Target, the small ribosomal subunit protein bS6m: MPRYELALILKAMRRPETAAALKRTIESLMDRGAIVRNLESLGERALPYRISSHSQQHSRGGYFLVDFYAPTSAVENILEHLARDIDVVRPNIVKHPLTQEVKECDGIVPVPLEEKLYSTKRRKK

Starting nanobody: QLQLVESGGGLVQAGGSMRLSCAASRNLIFADHGWHRQAPGKQRELVAKIFLGRPEYADSVKGRFTISRDNTKNTVYLQMNSLKVEDTAVYYCAARDILSEEEYWGQGTQVTVSS

Predicted starting complex, target first:
């Protein structure tokens, strides 16, 4: 199963309501065959623009990141379901860039190929 | 650490089309991505931006340019149609991470529109 990240912005709500919405979201993912790896709260923050959702305009929201595995065929259904939730301001799902097995963290810093595309990056400045 | 790499620039005839790409080295899922441009002797100006699927455009490019993001490739595109000589500039990809409030910029790609 491919690995995805769900970017989730919930309405600004009190902690109990936020927790209920998160639980509902995680359950809906699992009901559609997802395996959730991680849920991270990124805090309540301003939105870069006012966003209208479910006939309400929002200027702030709770930001969450969900790391999960799911069948490719389920992704659109997950998004459609989340978009109908009145407490969800905006959902977005992106494919995780790494599909490799999780190795123990390599303590040796790799030589990133992209650093060769910059001029003298970190060694000079 | 985020790296942005632009591609797709070059020389094009007036009235032509060109697509710029901006590949990010990692996923900034809560980023406000945008394209800016700087013509010689002018200040850098916003051309287009996109946040979670909502685009906004400068008036000078509305109806001609389209910004989009491929959520599966961490890549933002700028489709430029009906190009004019005044569109000649260095085009920069930018991203602002809403979480860290840090701004990231690509190296720029030259777009030259000849008459």
């Amino acid at each position: 199963m491919p690995r995805y990240e769900l970017a989730l912005i919930l309405k600004a709500m009190r902690r109990p309501e936020t927790a209920a919405a998160l639980k509902r979201t995680i359950e809906s993912l699992m009901d559609r065959g997802a395996i959730v790896r991680n849920l991270e709260s990124l805090g309540e923050r301003a939105l870069p623009y006012r966003i209208s959702s479910h006939s309400q305009q929002h200027s702030r929201g709770g930001y969450f990141l969900v790391d999960f595995y799911a069948p490719t065929s389920a992704v659109e259904n997950i998004l459609e379901h989340l978009a109908r939730d009145i407490d969800v301001v905006r959902p977005n799902i992106v494919k995780h860039p790494l599909t490799q097995e999780v190795k123990e963290c390599d303590g040796i810093v790799p030589v990133p190929l992209e650093e060769k595309l910059y001029s003298t990056k970190r060694r000079k400045k | 650490q985020l790296q942005l790499v632009e591609s797709g620039g070059g020389l094009v005839q007036a009235g032509g089309s060109m697509r710029l790409s901006c590949a990010a080295s990692r996923n900034l899922i809560f980023a406000d991505h945008g394209w800016h441009r700087q013509a010689p002797g002018k200040q850098r100006e916003l051309v287009a931006k996109i946040f979670l699927g909502r685009p906004e455009y400068a008036d000078s490019v509305k109806g001609r340019f389209t910004i989009s993001r491929d959520n599966t490739k961490n890549t933002v595109y700028l489709q430029m149609n009906s190009l004019k000589v005044e569109d000649t500039a260095v085009y920069y990809c930018a991203a602002r991470d809403i979480l860290s409030e840090e701004e990231y910029w690509g190296q720029g790609t030259q777009v030259t529109v000849s008459s």

The site was a largely hydrophobic strand surface of the target, including A7, I9, L42, Y63, L65 and V94, together with R45, R90 and the loop residues P48 and Y49. The nanobody met it mainly through I29 and F30 in CDR1, F51 and L52 in CDR2, and I98 and L99 in CDR3. Numbering is sequential along each chain and follows no antibody scheme.

All structures and binding effects described here were computed, and none was measured. Each candidate was made from and compared with the reference, the best design up to that point.

## Candidate 1: E56Y + I98V

E56Y + I98V improved predicted binding and became the reference. In CDR2, Y56 only grazed target Y49, as the glutamate had, but binder R54 now lay against that ring. In CDR3, the smaller V98 kept target Y63 and lost P48. This candidate alone could not apportion the gain.

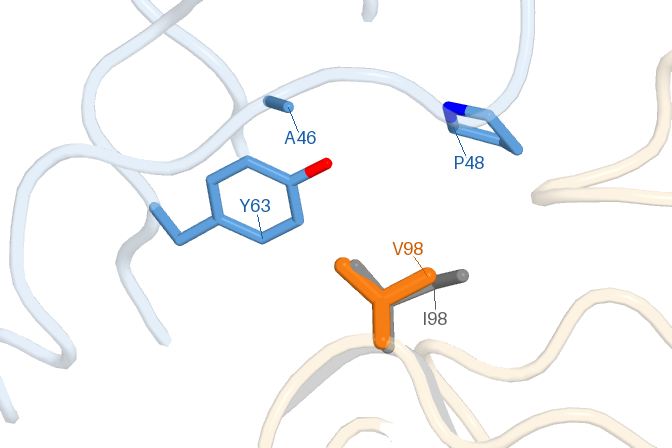
I98V near target A46, P48 and Y63, with the old side chain gray, the new one orange and target residues blue. Dashes in these pictures mark polar contacts in a single prediction; the text counts only contacts that most of the models share.

## Candidate 2: L52Y

Predicted affinity fell sharply with L52Y. The leucine had rested on target I9, R90 and N92, with a backbone hydrogen bond to R90. The tyrosine variant could not be placed reliably, so crowding by the larger ring remained only a conjecture.

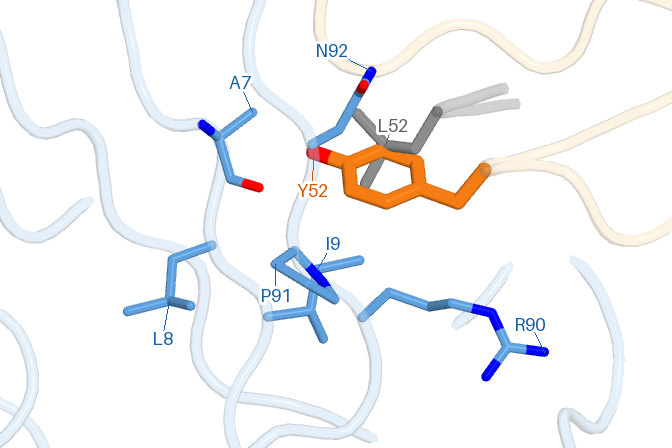
L52Y among target A7, I9, R90 and N92.

## Candidate 3: I50N + L99I

I50N + L99I left predicted binding essentially unchanged, and the reference stood. In CDR2, N50 gave up a marginal contact with target Y49. I99 reproduced the leucine's packing against target L42 and R45 and its backbone hydrogen bond to R45, suggesting that either aliphatic isomer could serve.

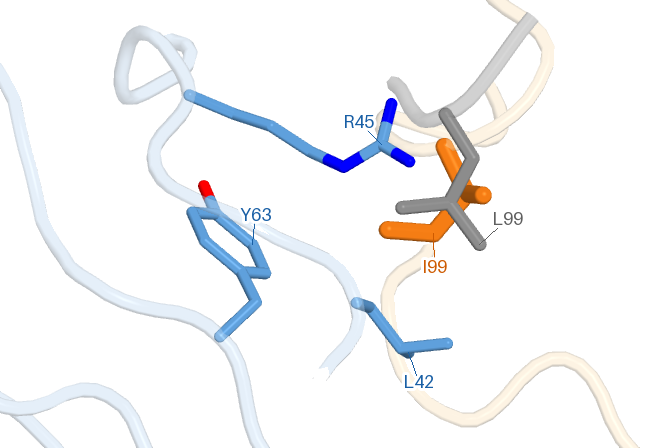
L99I beside target L42, R45 and Y63.

## Candidate 4: R54S

Computed binding went up with R54S, which was carried forward. This CDR2 position kept its backbone hydrogen bond to target Y49, while its packing shifted from Y49 to target I51. With target R90 nearby, a small neutral residue plausibly suited the position better than a long cationic one.

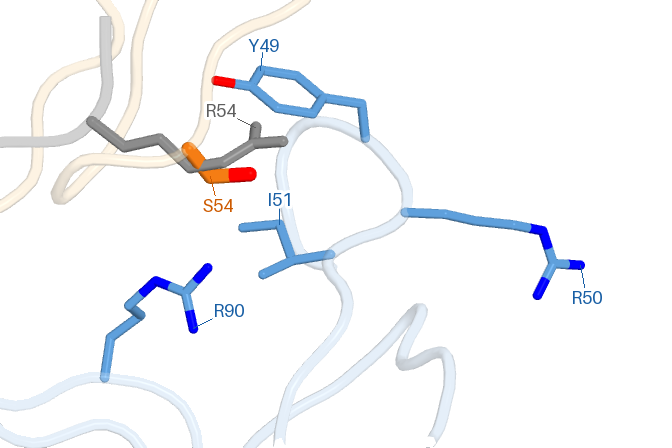
R54S with target Y49, R50, I51 and R90.

## Candidate 5: F51Y

F51Y greatly reduced predicted binding. The ring still touched target I9, P48, Y49, I51 and Y63, retained the backbone bond to Y49, and even gained a hydrogen bond to Y63. The contacts therefore did not explain the loss. Burying a hydroxyl in this largely nonpolar pocket may have cost more than the new bond repaid.

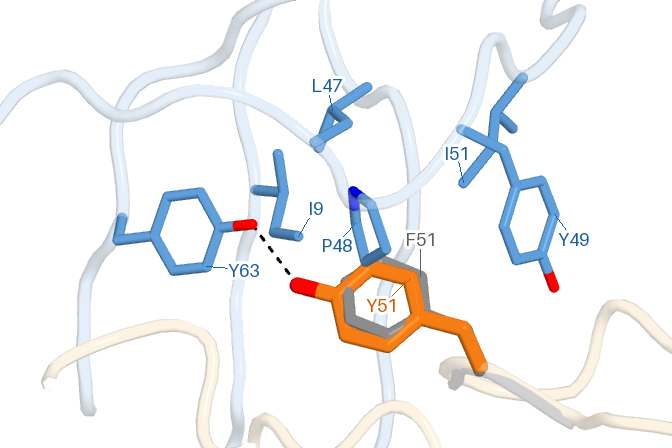
F51Y amid target I9, P48, Y49, I51 and Y63, with the old binder laid onto the new pose.

## Candidate 6: Y56E

With the reversion Y56E, computed binding went down steeply. Both residues lay against target Y49, so the difference probably arose from the quality of that contact: tyrosine offers a broad aromatic face, whereas glutamate brings a charge that prefers water. This single mutation isolated the value of Y56 in the reference.

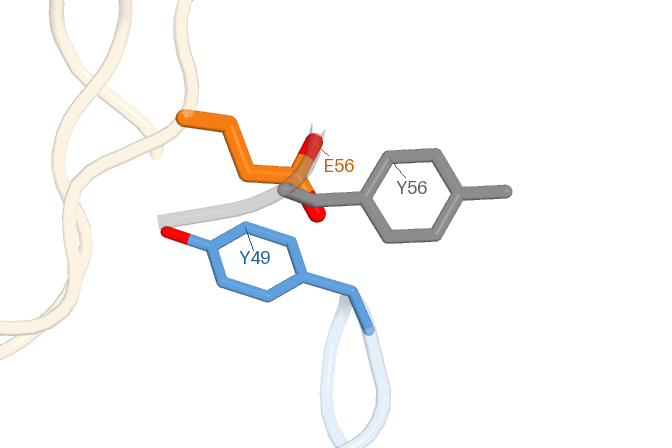
Y56E next to target Y49.

## Candidate 7: I29W + L52E

Predicted affinity fell with I29W + L52E. W29 kept target E5, L65 and V94 but lost A7, while E52 held target I9 and R90 but lost N92. No salt bridge to R90 appeared. Excess bulk at 29 or a charge beside target I9 could have been responsible.

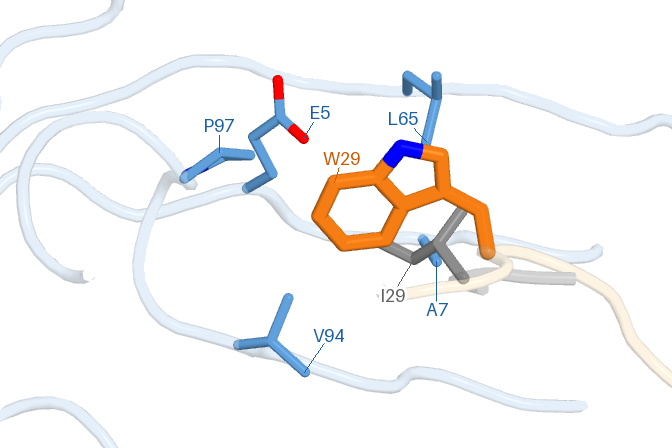
I29W near target E5, A7, L65 and V94.

## Candidate 8: I29V + L52M

Predicted affinity rose with I29V + L52M, and the pair entered the reference. V29 retained only target A7, while binder N27 picked up packing against target V94. M52 kept target I9 and R90, including the backbone bond, and exchanged N92 for A7. Flexible methionine may have complemented the smaller valine around A7, although neither mutation was tested alone.

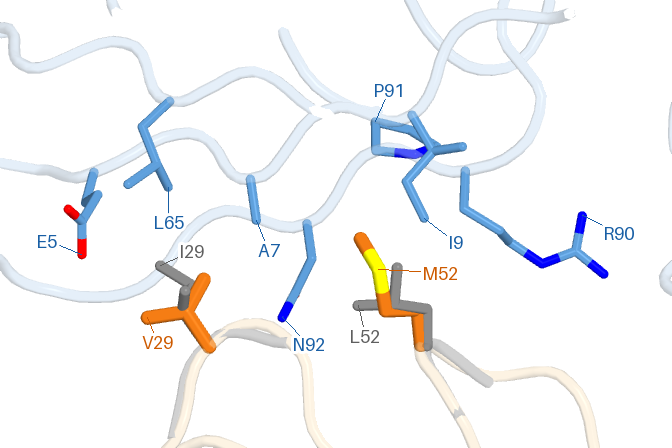
I29V and L52M with target A7, I9, L65, R90 and N92.

## Candidate 9: M52L + S54R

Predicted binding was much reduced by M52L + S54R. L52 traded target A7 for N92, and R54 returned to target Y49, which binder Y56 no longer packed against. Framework N71 also lost a hydrogen bond to target N92. New backbone bonds elsewhere evidently did not compensate, in keeping with the earlier preference for serine at 54.

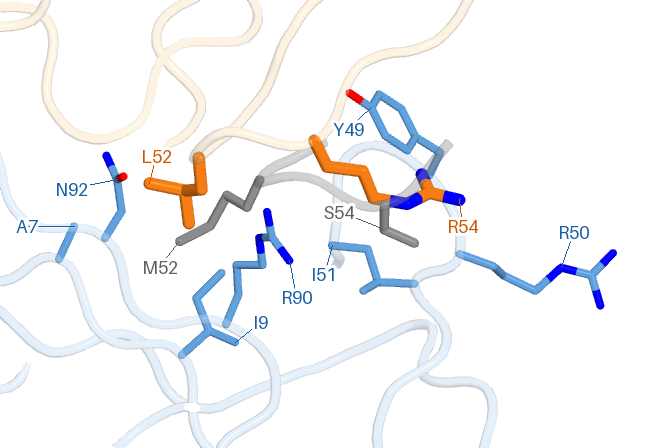
M52L and S54R among target A7, I9, Y49, I51, R90 and N92.

## Candidate 10: M52L + Y56D

M52L + Y56D sent computed binding far down. Leucine again reached target N92 in place of A7, and binder V98 lost a contact with target P48 present in the reference. D56 still met target Y49 but, like glutamate before it, probably made a poor partner for the ring. The two effects could not be separated.

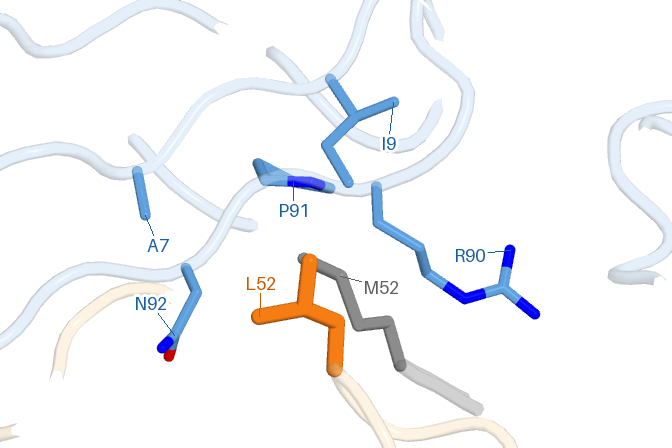
M52L beside target A7, I9, R90 and N92.

## Candidate 11: V98L + L99Q

V98L + L99Q reduced predicted binding. L98 touched target P48 and made a backbone hydrogen bond to R45, but left Y63. Q99 kept target L42 and no longer lay along R45. CDR3 thus appeared to have surrendered nonpolar packing that the added bond did not replace.

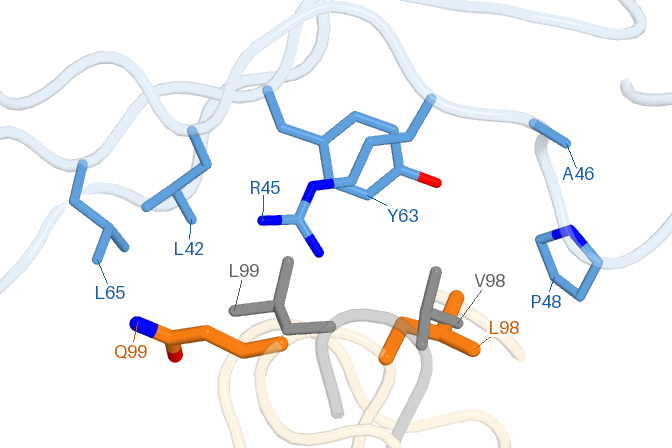
V98L and L99Q near target L42, R45, P48 and Y63.

## Candidate 12: L28I + E102R

With L28I + E102R, computed binding went up, and both were retained. Neither position 28 in CDR1 nor 102 in CDR3 touched the target consistently, before or after. Binder M52 gained target N92, while binder N27 and V98 lost their packing against target V94 and P48, respectively. These shifts offered no clear explanation, though loop shape or overall charge may have mattered.

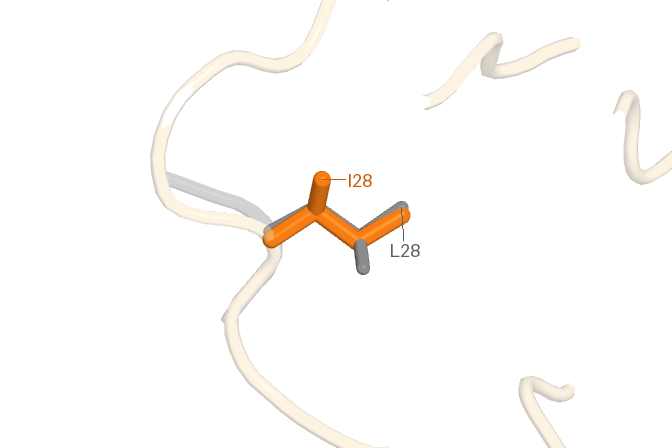
L28I, with no target residue close enough to be drawn.

## Candidate 13: R96H + V98T

Predicted affinity fell when CDR3 received R96H + V98T. H96 lost the arginine's faint contact with target P48. T98 merely brushed target R45 and Y63, where valine had packed against Y63. Threonine resembles valine in shape, so its polarity may have contributed, though the mutation at 96 could also have done so.

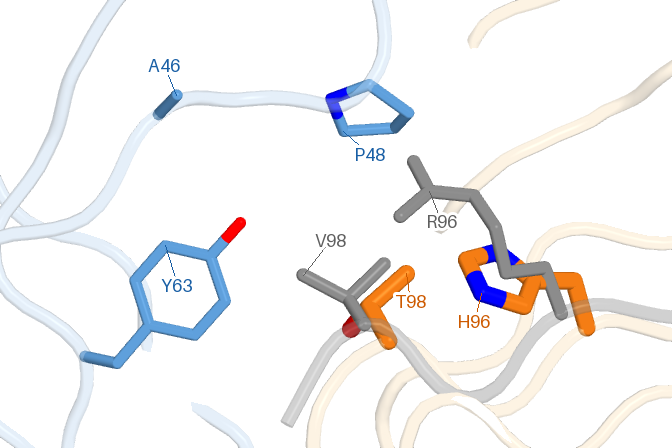
R96H and V98T with target A46, P48 and Y63.

## Candidate 14: F51L

F51L caused a large fall in predicted affinity. Leucine preserved target P48 and Y49, with the backbone bond, but no longer reached target I9, I51 or Y63. The pocket seemed to need the full span of a phenyl ring, and contacts gained by neighboring binder residues did not make up the difference.

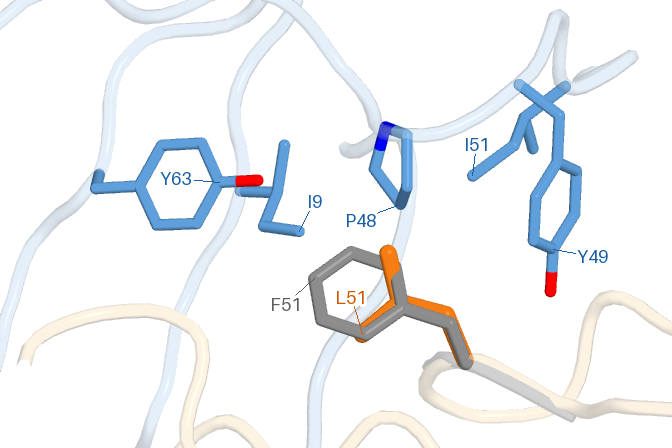
F51L amid target I9, P48, Y49, I51 and Y63, with the old binder laid onto the new pose.

## Candidate 15: F30I + P55D

Computed binding went down markedly with F30I + P55D. F30 had spanned target A7, I9, L42, Y63 and L65, whereas isoleucine reached only A7 and Y63. Binder F51 also lost target Y63. Position 55 in CDR2 stayed at the margin of target Y49. Lost aromatic packing was a likely cause, but removing proline could also have loosened the loop.

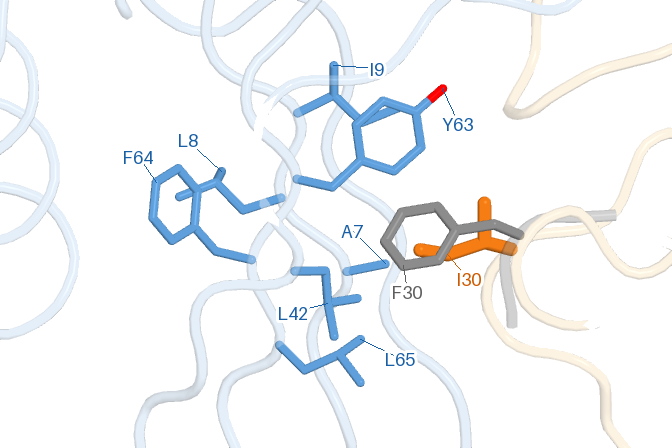
F30I among target A7, I9, L42, Y63 and L65.

## Candidate 16: V29L + S54R

V29L + S54R strongly reduced predicted binding. Valine had touched target A7 and L65 in the reference, and leucine exchanged A7 for E5. R54 brought its charge close to target R90, while binder M52 lost its backbone bond to R90 and binder F30 lost target L65. Both charge repulsion and a poorer CDR1 fit were plausible.

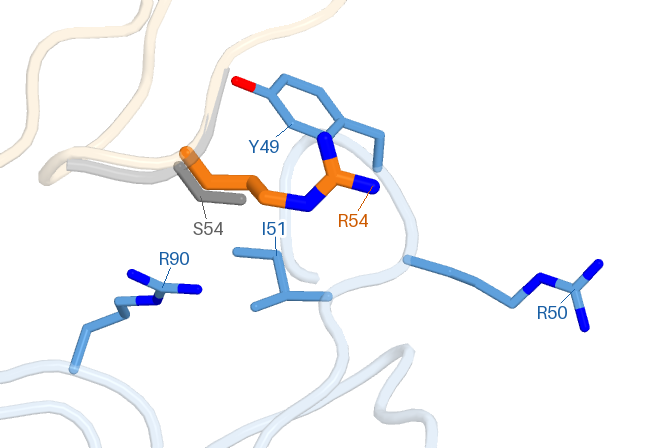
S54R near target Y49, R50, I51 and R90.

## The final design

Candidate 12 was the best overall, with predicted binding greatly improved over the start. It carried L28I + I29V + L52M + R54S + E56Y + I98V + E102R, and its interface was modelled with confidence.

Final nanobody: QLQLVESGGGLVQAGGSMRLSCAASRNIVFADHGWHRQAPGKQRELVAKIFMGSPYYADSVKGRFTISRDNTKNTVYLQMNSLKVEDTAVYYCAARDVLSEREYWGQGTQVTVSS

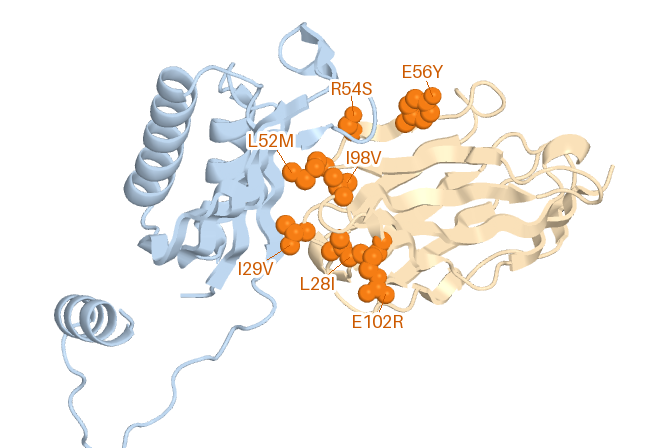
The final complex, with the target pale blue, the binder pale orange and side chains that differ from the start as orange spheres.

The predictions favored a hydrophobic core of two binder phenylalanines, F30 on the strand surface and F51 between that surface and the target's P48–Y49 loop. Around them, they favored tyrosine at 56 against target Y49 and a small neutral serine at 54. Compact V29 and flexible M52 were favored as a pair around target A7, and aliphatic residues at 98 and 99 covered target Y63, L42 and R45. Backbone hydrogen bonds tied CDR2 to target Y49 and R90.

Single mutations argued against tyrosine or leucine at 51, arginine at 54, glutamate at 56 and, with an uncertain structure, tyrosine at 52. Paired mutations argued less directly against larger residues at 29, loss of the ring at 30, and polar residues at 52, 98 or 99. Across this site, the predictions favored well-fitted nonpolar packing over an extra hydrogen bond.